Shaping a nanobody against a Nudix hydrolase

How does a binder grip a surface where greasy and charged groups lie side by side? This site on a Nudix hydrolase domain-containing protein mixes tryptophans and methionines, which favor burial, with arginines, lysines and glutamates, which give up water reluctantly.

The target: MTVKRSAGLLLFRTSGGTLEVLIAHMGGPAWASRDAGAWSVPKGEYEADETPEAAARREFVEELGLPAPDGEPVPLGETRQASGKIVTVWAVEADLDPAAVVPGTFTMEWPRGSGRSREFPEVDRVAWFTPEEAAPRLVSGQQVFLERLAEYVRGRDEG

The starting nanobody: QVQLQESGGGLVQPGGSLRLSCAASGFTFSDYIMSWVRQAPGEGREWVSDIAAVGDETFYADSVKGRFTIARDNVKNTLYLLMDSLKSDDTAVYYCARLRLDEDDPSSQDFDHWGQGTQVTVSS

Modelled complex:
Amino acid sequence: MTVKRSAGLLLFRTSGGTLEVLIAHMGGPAWASRDAGAWSVPKGEYEADETPEAAARREFVEELGLPAPDGEPVPLGETRQASGKIVTVWAVEADLDPAAVVPGTFTMEWPRGSGRSREFPEVDRVAWFTPEEAAPRLVSGQQVFLERLAEYVRGRDEG
Amino acid sequence: QVQLQESGGGLVQPGGSLRLSCAASGFTFSDYIMSWVRQAPGEGREWVSDIAAVGDETFYADSVKGRFTIARDNVKNTLYLLMDSLKSDDTAVYYCARLRLDEDDPSSQDFDHWGQGTQVTVSS
Repeated sequence: MTVKRSAGLLLFRTSGGTLEVLIAHMGGPAWASRDAGAWSVPKGEYEADETPEAAARREFVEELGLPAPDGEPVPLGETRQASGKIVTVWAVEADLDPAAVVPGTFTMEWPRGSGRSREFPEVDRVAWFTPEEAAPRLVSGQQVFLERLAEYVRGRDEG
Repeated sequence: QVQLQESGGGLVQPGGSLRLSCAASGFTFSDYIMSWVRQAPGEGREWVSDIAAVGDETFYADSVKGRFTIARDNVKNTLYLLMDSLKSDDTAVYYCARLRLDEDDPSSQDFDHWGQGTQVTVSS
């Protein structure tokens, strides 16, 4: 029994003294009209011959079309999603202009049964949110990373 | 628990009409693309129609275009299939299906929940 694994990169920043995180809205027709539970840390699946940190950076580039930021990664550990998939996340303090994102694409037959292939962005938008704003938006199971990031930031600030 | 329950099937003469309904519960219906899929005797399942989560886009297999209309009522959590100009080839069990939300494979068109089906028989 092989457990699926994904790795992701969670950018964070302090804006006016407020912690914000960068998350991505999933693209394609299944997600297009949904906001709650439709956002994710940029992430993707990887195989045993790739480290999770390397996969997180690779998937960031593939999904957002931008270089992964240079900052030192902060491990936020892993969580298990309801599907049984294990997601491992690294945080990096950085700034990013959502307008600069050039998302990677995927192709699928759409409409179903049409025989026509269409191209869709893997993410259709990114945005900065406070943890309070991000929590209801994230796919179930990823909220723990917001909590772990906040704990890291508090520990850094308090010494 | 997610539940989908179809109704409205029956025996009808060629050229006749039926309206199928699918009552949904146990999930936020308005968040999901919903579909009708049919299975004729001795055959695999054949996709019939999709409707977008808010109901603003509809899609049809070529075999039913112009004859079938998919609709949804997000207040009543009900999916509909209005079937006109029925033919013997439309004889099948009709299933209501929910498109799976897959955050790691957005190209997935798999269905994660199905109703029990309702029989439509078009008999000359």

Numbering runs sequentially along each chain, without an antibody scheme. All structures and binding outcomes here come from computation rather than measurement. Each trial mutates the working design, the best so far.

Q: Could L101F/D102R, in CDR3, give the binder a tighter hold on the target?

A: No, the predicted hold is far looser. Binder L101 rests against target A30, W31 and R34, while D102 only grazes W31. The variant cannot be placed reliably, so the effects of added bulk and reversed charge remain unresolved.

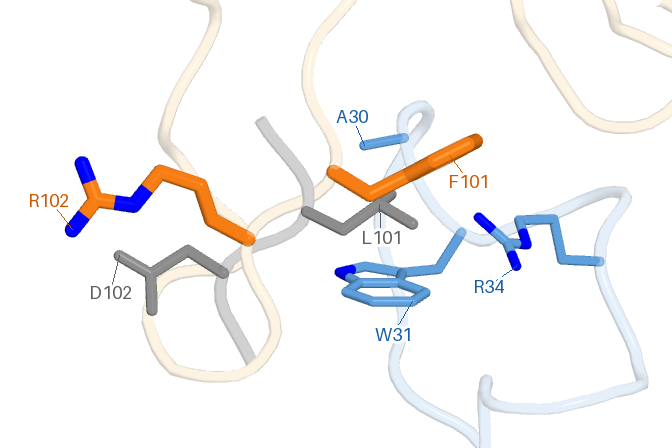
L101F/D102R beside target A30, W31 and R34, with old side chains gray, new ones orange and target residues blue. Each close-up shows one of several predicted models, with close polar atoms joined by dashes; the text follows the consensus of the predictions, so the two can differ.

Q: Is L101Y/E103I better, worse or a tie?

A: Worse, by prediction. Binder E103 lies against target M26, W31 and V139 and hydrogen-bonds to Q81. An isoleucine side chain cannot make that bond, but no dependable complex emerges, and the tyrosine could equally be responsible.

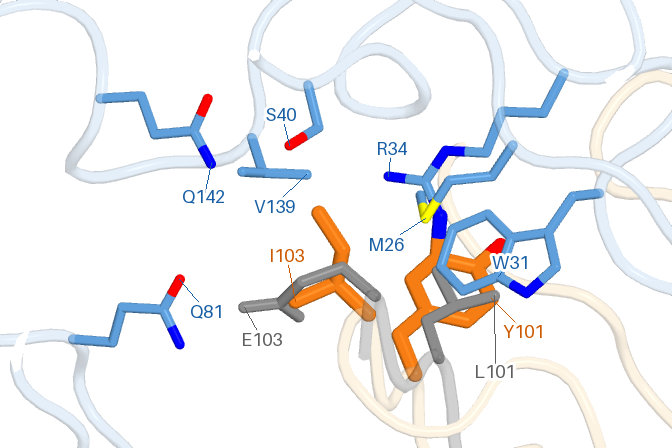
L101Y/E103I with target M26, W31, R34, Q81 and V139.

Q: Does Y32F/V54T retain, exceed or fall short of the working design's binding?

A: It roughly retains the predicted binding. Binder position 32 in CDR1 skims target R34, and position 54 in CDR2 skims target S33, both before and after. These marginal contacts seem to tolerate similar shapes. Neither mutation is kept.

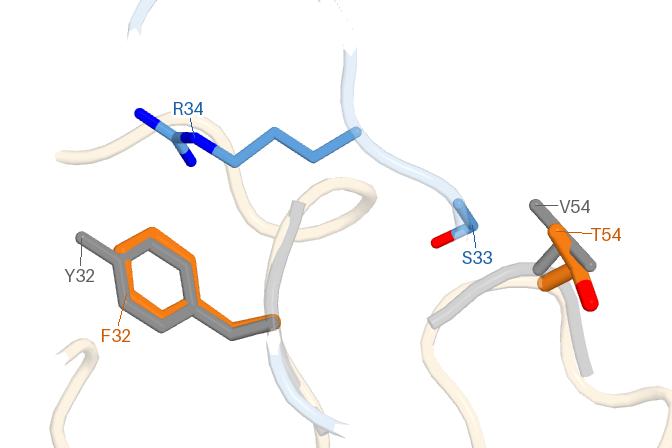
Y32F/V54T near target S33 and R34.

Q: Could L101N tighten the hold?

A: No, the modelled hold stays similar. Asparagine keeps leucine's contact with target W31 but gives up A30 and R34. Binder I33 replaces L99 against target A30, and binder D31 gains a backbone hydrogen bond to R34. Gains and losses may cancel, and leucine stays.

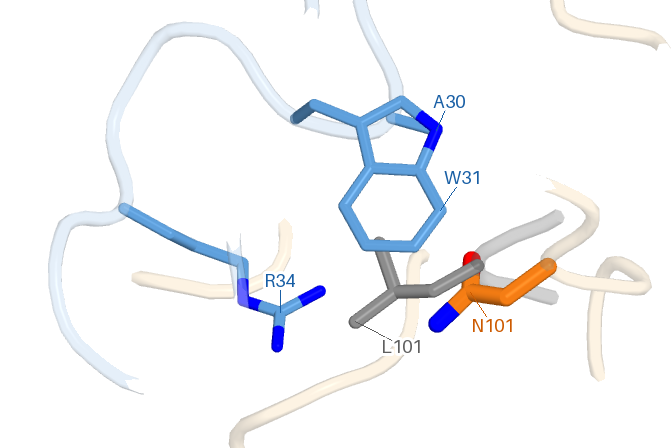
L101N with target A30, W31 and R34.

Q: Better, worse or tie for S107A, in CDR3?

A: A predicted tie. Serine touches target F106 and M108, alanine only F106. Meanwhile binder D102 pairs with target K85 but approaches the like-charged E45. The hydroxyl appears dispensable, though the working design remains unchanged.

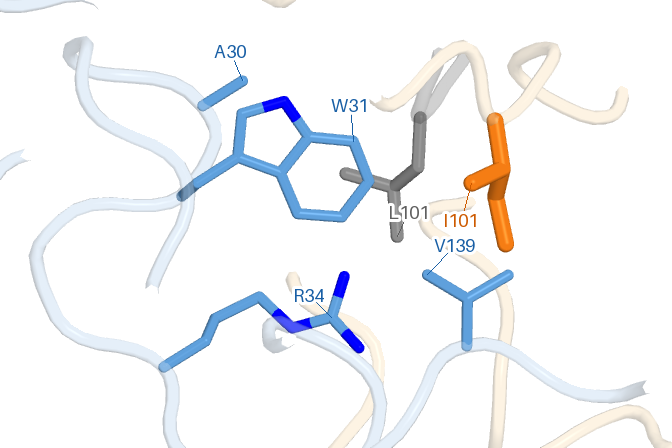
S107A alongside target F106, T107 and M108.

Q: Does L101Q match, exceed or fall short of the working design?

A: It far exceeds it in predicted binding and is carried forward. Glutamine still nestles against target A30 and W31, and adds hydrogen bonds to R34 and the A30 backbone, although binder E103 leaves W31. One carbon longer than asparagine, it plausibly reaches polar partners that the shorter amide misses and leucine's side chain cannot satisfy.

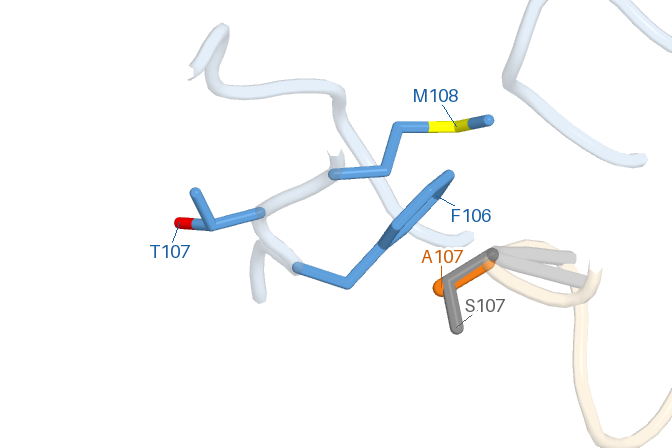
S107A alongside target F106, T107 and M108.



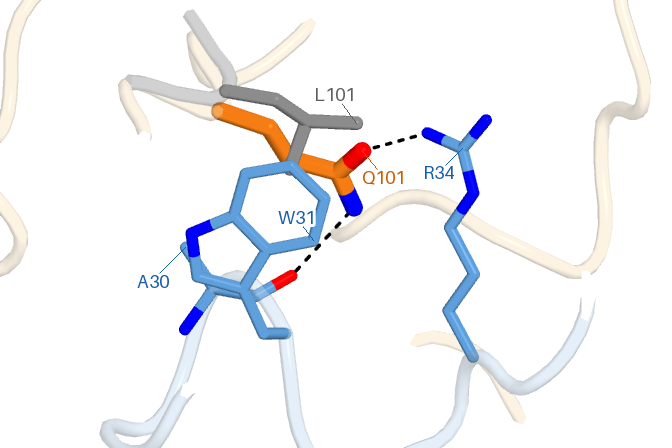
L101Q with target A30, W31 and R34.

Q: Could Y32D strengthen the grip?

A: No, the computed grip is much weaker. Aspartate, like tyrosine, only brushes target R34, which now loses its salt bridge with binder D31 and its hydrogen bond with Q101. The aromatic ring may help position these neighbors.

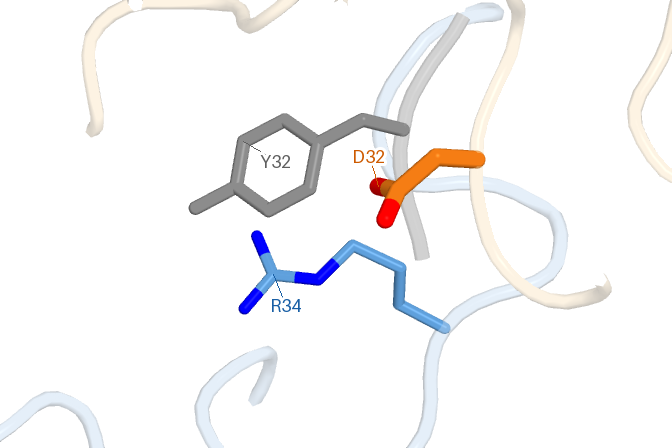
Y32D near target R34.

Q: How should R100K/Q101L be tagged: better, worse or tie?

A: Far worse in prediction. Either basic residue at binder position 100 scarcely meets target A30. Leucine fits against A30, W31 and R34 but forfeits glutamine's hydrogen bonds, the likely cause given what L101Q achieves alone.

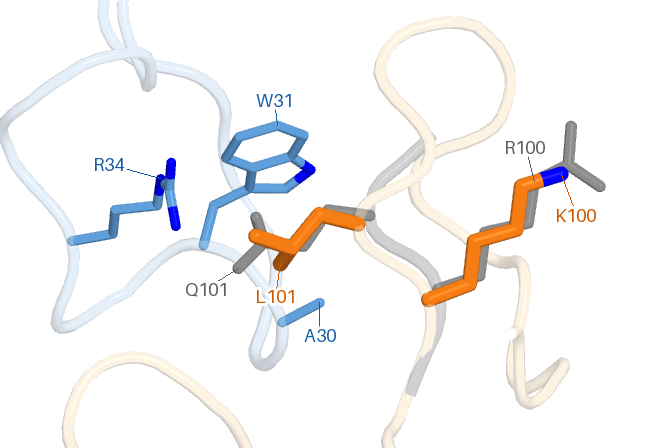
R100K/Q101L beside target A30, W31 and R34.

Q: Does R100T/E103W retain, exceed or fall short of the working design's binding?

A: It is predicted to fall far short, with no trustworthy arrangement of the complex. In the working design, E103 forms a salt bridge with target K43 and a hydrogen bond with Q81. Tryptophan removes the charge and may crowd the site, though R100T could also contribute.

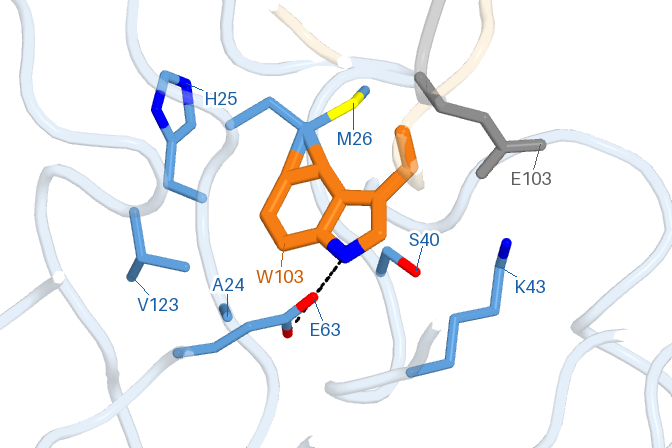
E103W among target H25, M26, K43 and E63.

Q: Could A52M/R100K give a tighter hold?

A: Yes, the predicted hold is tighter, and both mutations join the working design. Binder A52 in CDR2 has no lasting target contact, whereas methionine reaches target W110. Position 100 still just grazes A30. A flexible nonpolar chain against the indole is a plausible explanation, but neither mutation is tested alone.

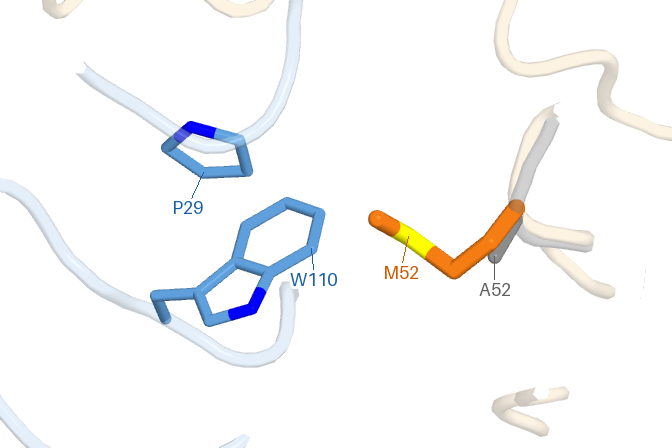
A52M with target P29 and W110.

Q: Is Q109L, in CDR3, better, worse or a tie?

A: Far worse, as modelled. Binder Q109 lies along target M108 and R112 and hydrogen-bonds to R112 and the E109 backbone. Leucine keeps the packing and adds W110, but those bonds vanish, as does the one between binder Q101 and target R34. Extra nonpolar contact apparently cannot compensate.

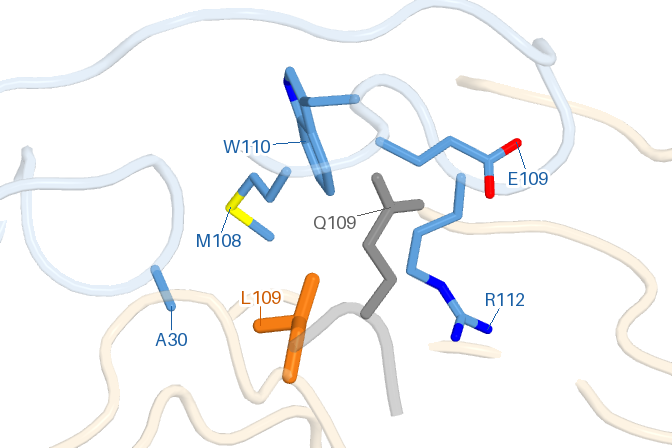
Q109L against target M108, E109, W110 and R112.

Q: Does Q109Y match, exceed or fall short of the working design?

A: Its expected binding falls far short. Tyrosine still touches target M108 and R112 and bonds to the E109 backbone, but loses the hydrogen bonds to R112. Binder D31 and D50 lose their salt bridges to target R34 and R112, and M52 leaves W110, suggesting that the ring displaces the wider interface.

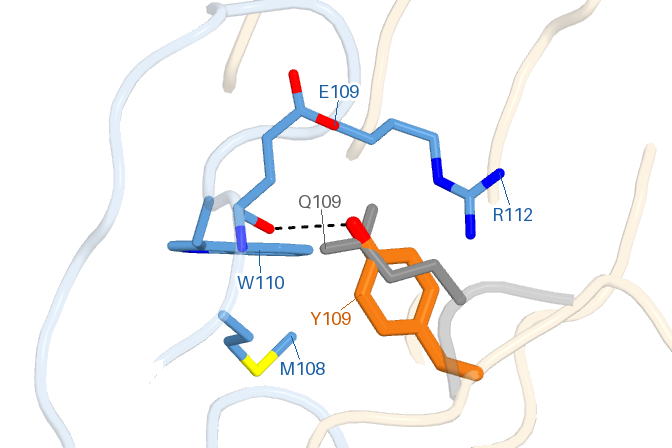
Q109Y with target M108, E109, W110 and R112, the old binder laid onto the new pose.

Q: Could Q101A tighten the hold?

A: No, the computed hold is looser. Alanine touches only target W31, giving up the bonds to A30 and R34, and binder L99 also leaves A30. This again suggests that glutamine's reach and polar tip matter.

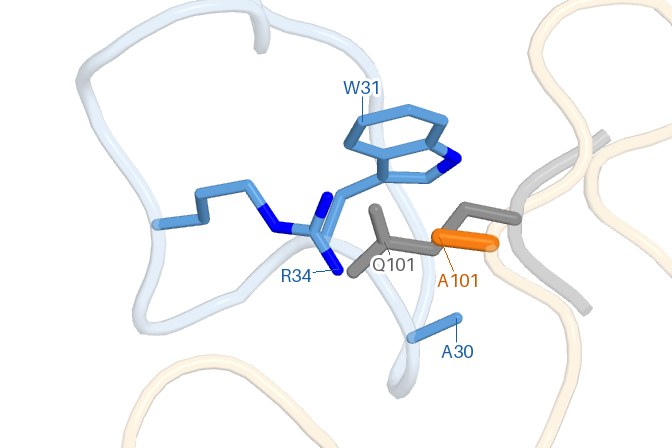
Q101A with target A30, W31 and R34.

Q: Better, worse or tie for Y32M/K100R?

A: Worse, by prediction. In this working design Y32 hydrogen-bonds to target R34, which methionine merely skims. Position 100 remains marginal against A30. The lost bond may explain the decline, but the two mutations are not separated.

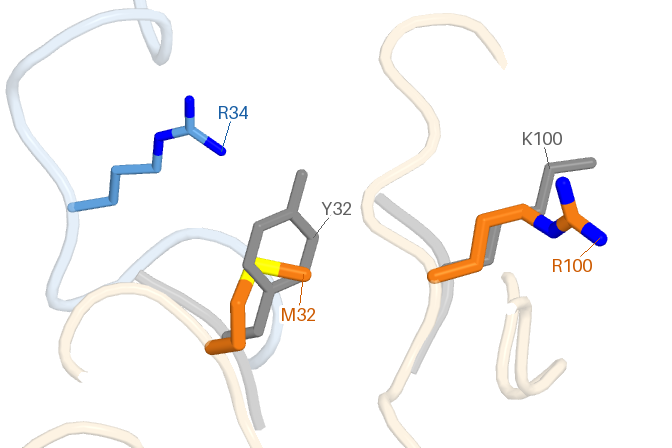
Y32M/K100R near target R34.

The best design carries A52M/R100K/L101Q and is predicted to bind far better than the start: QVQLQESGGGLVQPGGSLRLSCAASGFTFSDYIMSWVRQAPGEGREWVSDIMAVGDETFYADSVKGRFTIARDNVKNTLYLLMDSLKSDDTAVYYCARLKQDEDDPSSQDFDHWGQGTQVTVSS

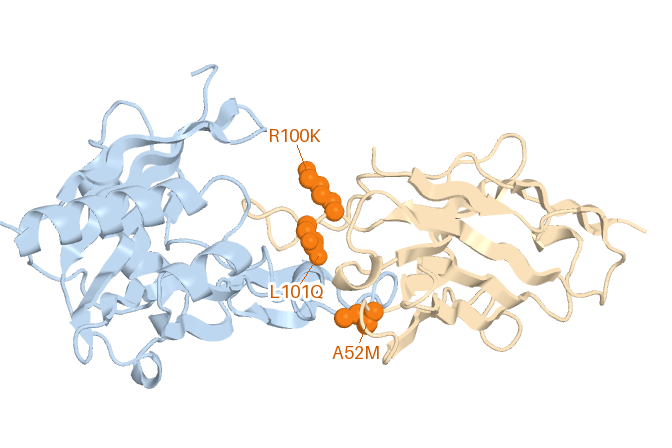
The final complex, target pale blue and binder pale orange, with side chains that differ from the start as orange spheres.

One early trial also bears on the advice: D50R/L101I, made on the starting design between L101N and S107A, is predicted to bind far worse and gives no reliable complex. Binder D50 in CDR2 normally forms a salt bridge with target R112, so charge repulsion is plausible, though L101I may contribute.

The predictions favor glutamine at binder positions 101 and 109, where it combines packing with hydrogen bonds to the target's backbone and to R34 and R112, respectively. The favored design keeps acids facing the target's bases: D31 with R34, D50 with R112, and D104 with K43 and K85, while binder E103 bonds to target Q81. Nonpolar binder residues M52 and F59 cover target W110, and W47 and F111 flank R112, although several of these positions are never varied. An aromatic ring appears preferable at binder position 32. The predictions discourage replacing either glutamine with a nonpolar side chain, putting tyrosine at 109 or aspartate at 32, and, less certainly, removing the acids at 50 and 103.